# Shaping a nanobody against an ACT domain protein

The target was the ACT domain-containing protein ACR from commelinid plants. The binding site spanned a helix and the neighbouring strand, with a hydrophobic patch flanked by charges. All structures and binding effects here were model predictions, not experimental findings.

Target sequence: MISLPNIVDVDIATHIEIHDDGPERSLLLVETADRPGLLIDLVKIISDNSVTVQSGEFDTEGLLAKAKFHVSYRGKPLIKSLKDVIVNSLRYYLRRPTTEDASF

Starting nanobody: QVQLVESGGGLVQAGGTLKLSCAASGSISSFFEIAWYRQAPGKQRELVASIVNGVVKSYADSVKGRFTISKDNAENTLYLRMNSLKPEDTAVYYCKALEARPDGDYDYWGQGTQVTVSS

In silico complex, binder last:
């Protein structure tokens, strides 16, 4: 075995970004492997954190899903701590099939 | 419980347009997801278009730019406007709703409406 590292799987491209998009919302971008129920689960996670989804798009390109959400908390962009909560919650959900497989 | 009834299917020539309707017996604004699926003979049922959380729309790649999903909360009706129809769009089209309740999620399906696109 050349190395013991977990294949640092450059995992099938889970990429999560969130940035403010003007004075009333933030833009959340998620790119990840498509899976059944993905859109439903993404929106549930966001909403379970009391974040409002104002609008969004969900597209698939081959095996990759790309989601774009305009989100707010009480009509404002998400503050840093809430951004971190959202990103961590999504990353936890999304890593299960890909991140934990390193333990074959 | 919740009943969904599709209508508006029929026979249409390629390049044509149809508008499907799905009437719900309950308020469609209460559904976490409302969607159109289709099933061609011998194939698996596939998602065509959906509205999640009332505001997030999604379309299958094969219908993007040709189909438009919309809803009318006052009429409790989901729509699918299908433009530039192709023979490959021939299928039974189903309305589906997801109701998120405190005790779990509930799926409801309509009985379907046939769409046949002739060349």
């Amino acid at each position: 075995m050349i190395s013991l590292p977990n294949i640092v799987d450059v995992d099938i491209a889970t990429h999560i970004e969130i940035h403010d998009d003007g004075p009333e919302r933030s833009l959340l971008l998620v790119e990840t492997a498509d899976r059944p129920g993905l859109l439903i689960d993404l929106v549930k996670i966001i909403s379970d954190n009391s974040v409002t989804v104002q609008s969004g798009e969900f597209d698939t390109e081959g095996l990759l899903a790309k989601a774009k959400f305009h989100v707010s908390y009480r009509g404002k962009p998400l503050i840093k701590s809430l951004k971190d909560v959202i990103v961590n919650s999504l990353r936890y959900y999304l890593r299960r099939p890909t991140t934990e497989d390193a333990s074959f | 419980q919740v009943q969904l009834v599709e209508s508006g299917g029929g026979l249409v020539q390629a390049g044509g347009t149809l508008k499907l309707s799905c009437a719900a017996s309950g308020s469609i604004s209460s559904f976490f997801e409302i969607a159109w699926y289709r099933q061609a003979p011998g194939k698996q049922r596939e998602l065509v278009a959906s509205i999640v959380n009332g505001v997030v729309k999604s379309y299958a790649d094969s219908v993007k730019g040709r189909f438009t999903i919309s809803k009318d909360n006052a009429e409790n009706t989901l729509y699918l406007r299908m433009n530039s129809l192709k023979p490959e769009d021939t299928a039974v089209y189903y309305c589906k709703a997801l109701e998120a309740r405190p005790d779990g999620d509930y799926d409801y399906w309509g009985q379907g409406t046939q769409v046949t696109v002739s060349s």

Numbering is sequential along each chain, rather than following an antibody scheme. Initially, the binder's Phe32, Glu33, Val52 and Asn53 covered the target helix around Ile40 and Val43, while its Val55, Val56 and Ser58 followed the strand. Binder Lys64 and Asp105 formed salt bridges with target Asp59 and Lys44, respectively. Each mutant was built on the baseline, the best nanobody so far.

## Mutant 1

Val55Tyr + Tyr59Val + Asp105Tyr hurt predicted binding badly, and no reliable pose emerged. In the binder, Val55 had rested on target Val53, Gln54 and Ser55, Tyr59 had grazed target Phe58, and Asp105 had paired with target Lys44. Removing that charge was one plausible cause among three changes.

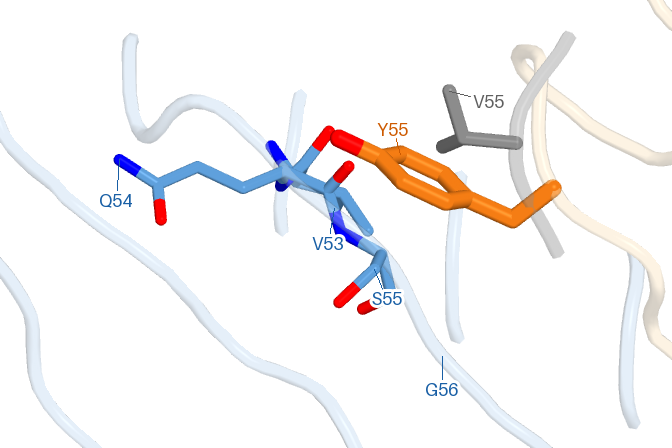
Val55Tyr overlaid on the earlier pose beside target Val53, Gln54 and Ser55, with the old side chain gray, the new orange and the target blue. Dashes in these pictures mark polar contacts in a single prediction; only those that persist from model to model count as bonds in the text.

## Mutant 2

Incorporating Lys96Arg + Leu98Gln + Ala100Arg boosted predicted affinity, making this the baseline. In CDR3, Gln98 traded leucine's glancing contact with target Ile40 for a hydrogen bond to target Lys44. Arg100 reached where alanine had not, lying against that lysine and forming a salt bridge with target Asp48. Position 96 made no steady contact either way.

Elsewhere, binder Lys64 gained hydrogen bonds to target Thr60, while binder Val55 and Ser58 each lost a strand contact. The new polar pairings probably outweighed those losses, though no change was isolated.

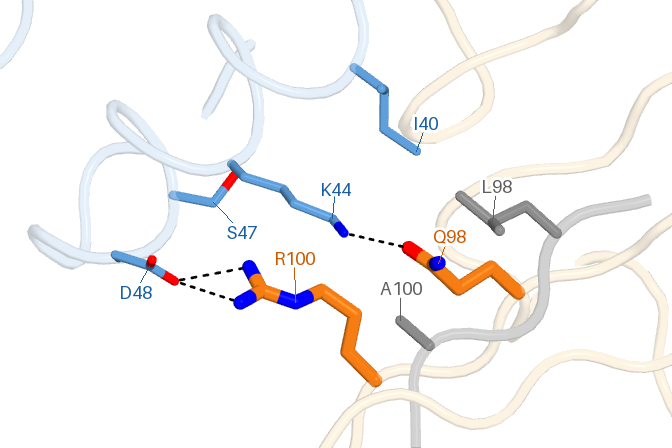
Ala100Arg and Leu98Gln beside target Ile40, Lys44, Ser47 and Asp48.

## Mutant 3

Following Lys57Leu, modelled binding was sharply reduced. This CDR2 lysine had only brushed target Leu39 and Phe58, and leucine still brushed the latter. So small a difference in contacts did not explain the loss.

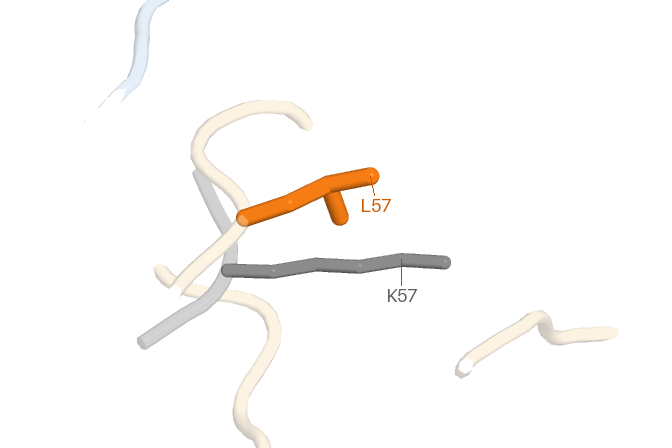
Lys57Leu, with no target residue near enough to draw.

## Mutant 4

Where Glu33Leu was made, computed affinity climbed, and the change was kept. Both side chains at this CDR1 position lay against target Ile40, but leucine presumably suited that hydrocarbon surface better than a carboxylate, which is costly to strip of water. Binder Phe32 lost contact with Ile40, while binder Tyr37, Arg45 and Trp109 picked up the target's terminal Phe104.

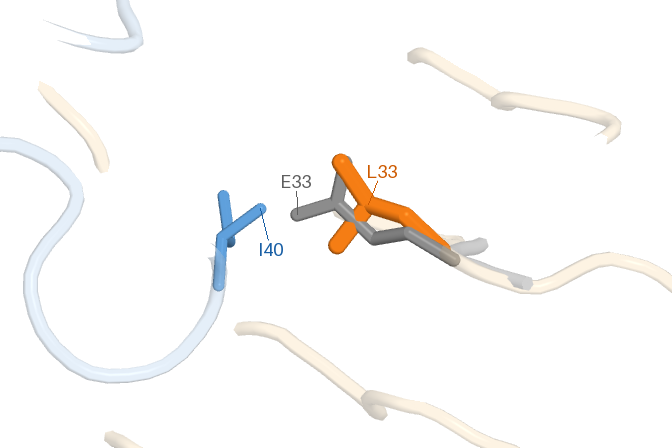
Glu33Leu beside target Ile40.

## Mutant 5

Val55Asp + Val56Ile was predicted to be affinity-enhancing and became the baseline. In CDR2, Ile56 kept valine's contacts with target Leu39, Gly56, Glu57 and Phe69, perhaps filling the space better with its extra carbon. Asp55 only skimmed target Gln54 and Ser55, where valine had rested on the serine. Binder Asn53 gained a hydrogen bond to the backbone of target Val53, although binder Asp61 came near the like-charged target Asp34. Neither change could be credited alone.

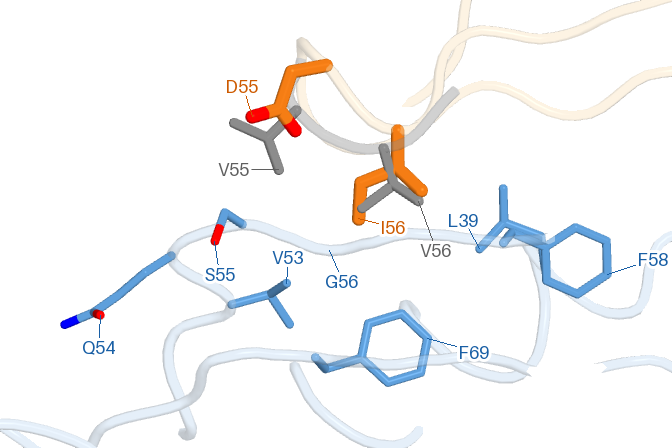
Val56Ile and Val55Asp beside target Leu39, Gln54, Ser55, Gly56 and Phe69.

## Mutant 6

The model estimated that Ser50Arg + Ile56Asp + Asp105Gly greatly diminished binding, and it found no dependable pose. The changes put a bulky charge where serine had grazed target Leu39, replaced the isoleucine on target Leu39 and Phe69 with a carboxylate, and removed the partner of target Lys44. Any of these could have been costly.

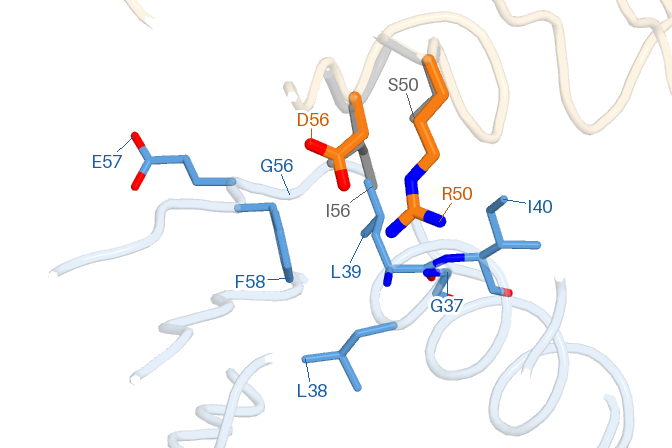
Ile56Asp and Ser50Arg overlaid on the earlier pose near target Leu39, Ile40, Gly56 and Phe58.

## Mutant 7

Val52Ile hurt predicted binding. Isoleucine touched the same target residues as the CDR2 valine, Leu39, Ile40 and Val43, and binder Ile56 even added a contact with target Ser55. The contacts offered no clear explanation, though valine may already have filled the available space.

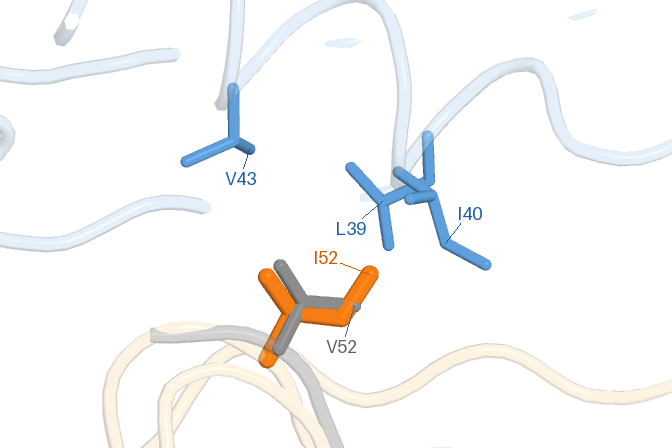
Val52Ile against target Leu39, Ile40 and Val43.

## Mutant 8

Incorporating Phe32His + Leu33Asp + Arg96Gln reduced expected affinity severely, and the nanobody adopted a different pose. Binder Phe32 and Leu33 had covered target Ile40, Val43 and Lys44. Now His32 merely grazed target Arg74, Asp33 hydrogen-bonded to target Tyr73 and lay against it and Ile79, and Gln96 brushed target Ser81. Making both CDR1 residues polar probably undid their hold on the helix.

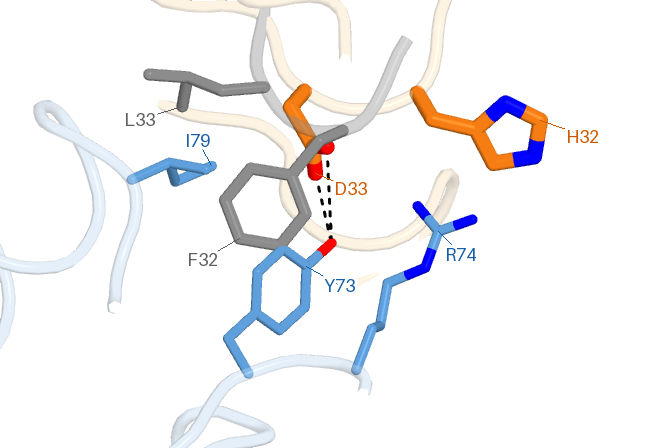
Leu33Asp and Phe32His near target Tyr73, Arg74 and Ile79, with the old binder overlaid on the new pose.

## Mutant 9

Following Ile28Leu, predicted binding was essentially unaltered, consistent with neither CDR1 side chain making steady contact with the target. The baseline stood.

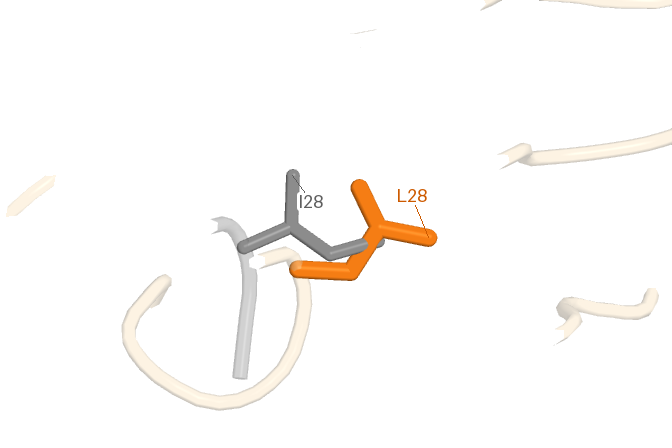
Ile28Leu, with no target residue close enough to show.

## Mutant 10

Where Asp105Gly was made, modelled affinity fell steeply. The salt bridge to target Lys44 vanished, and binder Arg100 lost its hold on target Lys44 and Asp48. New contacts from binder Phe32 to target Ile40, and binder Asn53 to target Val53, did not compensate. The aspartate seemed to organize this charged CDR3 cluster, although glycine's flexibility may also have mattered.

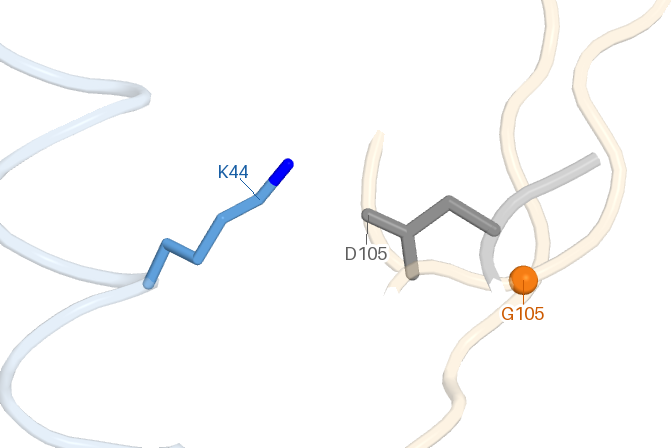
Asp105Gly beside target Lys44.

## Mutant 11

Phe32Tyr was predicted to be strongly affinity-lowering. Phenylalanine had sat against target Val43 and Lys44, whereas tyrosine only skimmed the lysine. Binder Gln98 and Arg100 also lost their contacts with Lys44, though binder Asn53 gained one with target Val53. The added hydroxyl apparently could not be accommodated without disturbing the ring and its neighbours.

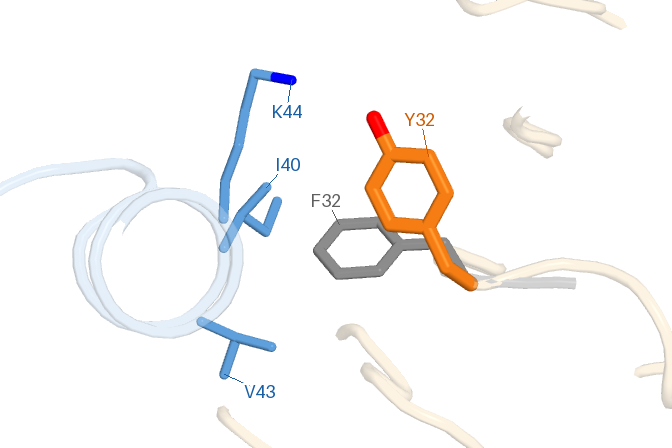
Phe32Tyr beside target Ile40, Val43 and Lys44.

## Mutant 12

The model estimated that Ile28Leu + Ile56Val + Gln98Tyr greatly diminished binding. Binder Leu28 again made no steady contact, and Val56 lost touch with target Phe69. Tyr98 gave up the hydrogen bond to target Lys44 and settled on target Phe104, which binder Tyr37 left. Lys44 also lost its salt bridge to binder Asp105 and faced the positive charge of binder Arg100. Since valine at 56 had served in earlier baselines, Tyr98 was the likelier cause.

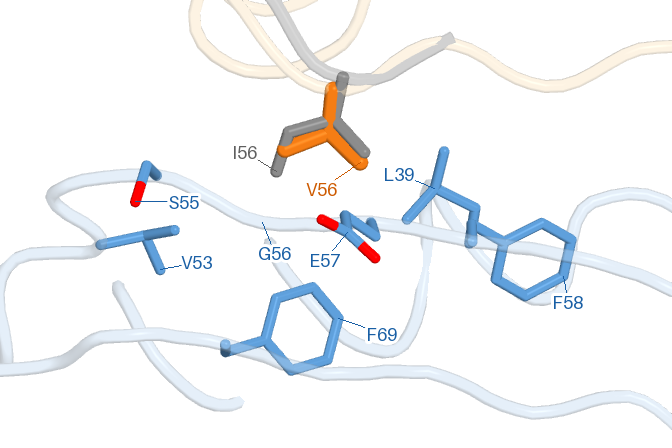
Ile56Val beside target Leu39, Gly56, Glu57 and Phe69.

## Mutant 13

Leu33Tyr + Ser50Ala + Ser58Tyr hurt computed binding. The tyrosines at 33 and 58 kept their predecessors' contacts with target Ile40 and Phe58, respectively, while Ala50 lost serine's light touch on target Leu39. Binder Phe32 gained contact with Ile40 as binder Val52 lost it, and binder Asp61 no longer sat near target Asp34. The larger rings may have disturbed the fit, but the cause remained unresolved.

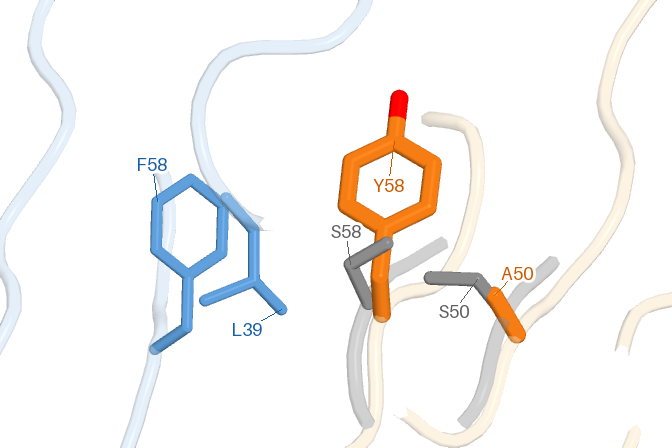
Ser58Tyr and Ser50Ala near target Leu39 and Phe58.

## Mutant 14

Incorporating Ile28Leu + Arg101Gly left predicted affinity about the same, and neither change was kept. These positions, in CDR1 and CDR3, had no steady target contact before or after, which probably explained the tolerance.

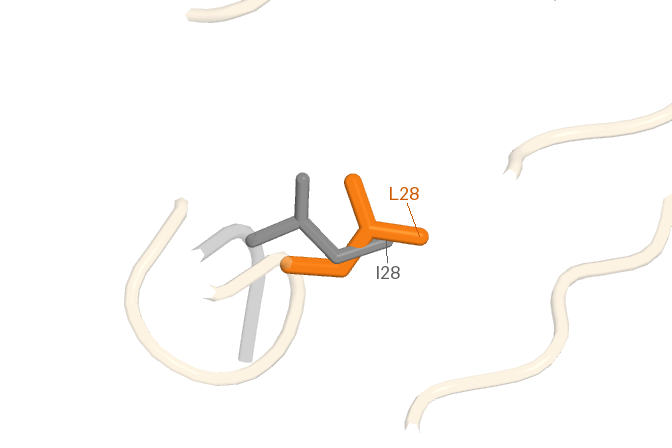
Ile28Leu, with no target residue within drawing range.

## Mutant 15

Following Leu33Phe + Arg100Lys, modelled binding was drastically reduced, leaving no trustworthy pose. Phenylalanine may have been too bulky against target Ile40. Lysine kept the charge but lacked arginine's broad guanidinium group, which may have mattered beside target Lys44 and Asp48. The two effects could not be separated.

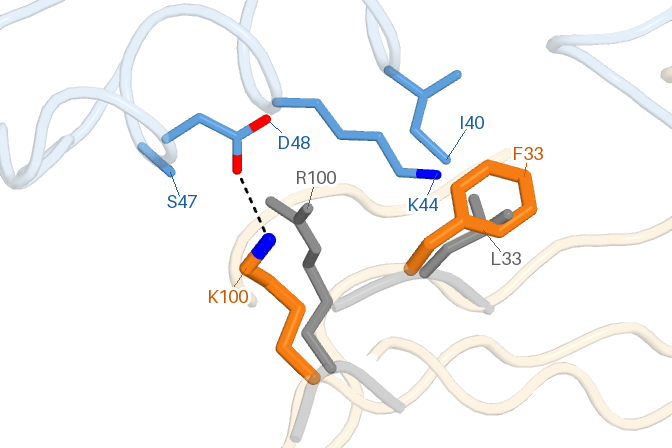
Arg100Lys and Leu33Phe near target Ile40, Lys44 and Asp48.

## Mutant 16

Where Phe32Tyr + Ser58Ile was introduced, expected affinity plunged, and no pose could be assigned with confidence. Binder Phe32 had covered target Val43 and Lys44, and binder Ser58 had rested on target Phe58. Phe32Tyr had been very damaging alone, so little could be inferred about the isoleucine.

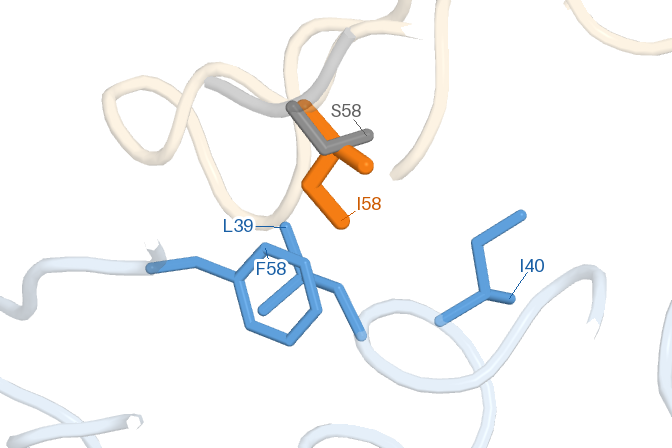
Ser58Ile overlaid on the earlier pose near target Leu39, Ile40 and Phe58.

## What the target favoured

The best design was mutant 5, carrying Glu33Leu + Val55Asp + Val56Ile + Lys96Arg + Leu98Gln + Ala100Arg. It was predicted to bind far better than the start, through a confidently modelled interface.

Final nanobody: QVQLVESGGGLVQAGGTLKLSCAASGSISSFFLIAWYRQAPGKQRELVASIVNGDIKSYADSVKGRFTISKDNAENTLYLRMNSLKPEDTAVYYCRAQERRPDGDYDYWGQGTQVTVSS

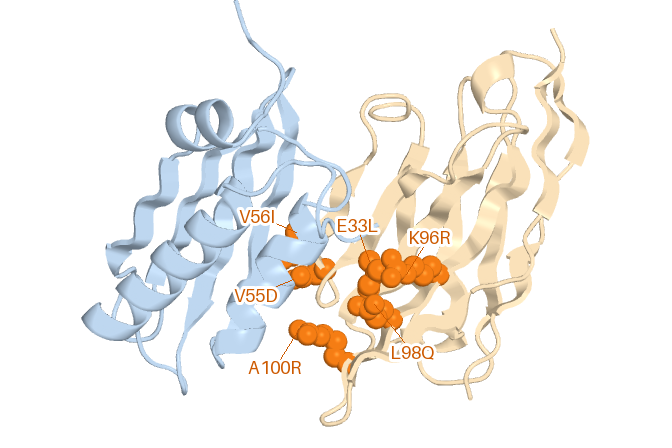
The final complex, with the target pale blue, the binder pale orange and side chains differing from the start as orange spheres.

The predictions favoured closely fitted hydrophobic side chains over target Leu39, Ile40, Val43 and Phe69: phenylalanine at binder position 32, leucine at 33, valine at 52 and isoleucine or valine at 56. Around target Lys44 and Asp48 they favoured complementary polar groups, with binder Asp105 best supported and Gln98 and Arg100 alongside it. Binder Asn53 and Lys64 supplied polar contacts along the strand, and framework Tyr37 and Arg45 met target Phe104.

The predictions argued against a hydroxyl on the binder's ring at 32, extra bulk at 52, loss of the acid at 105 and, for unexplained reasons, leucine at 57. Acids or aromatic rings at 33 also looked unfavourable, though the rings were tried only in combination.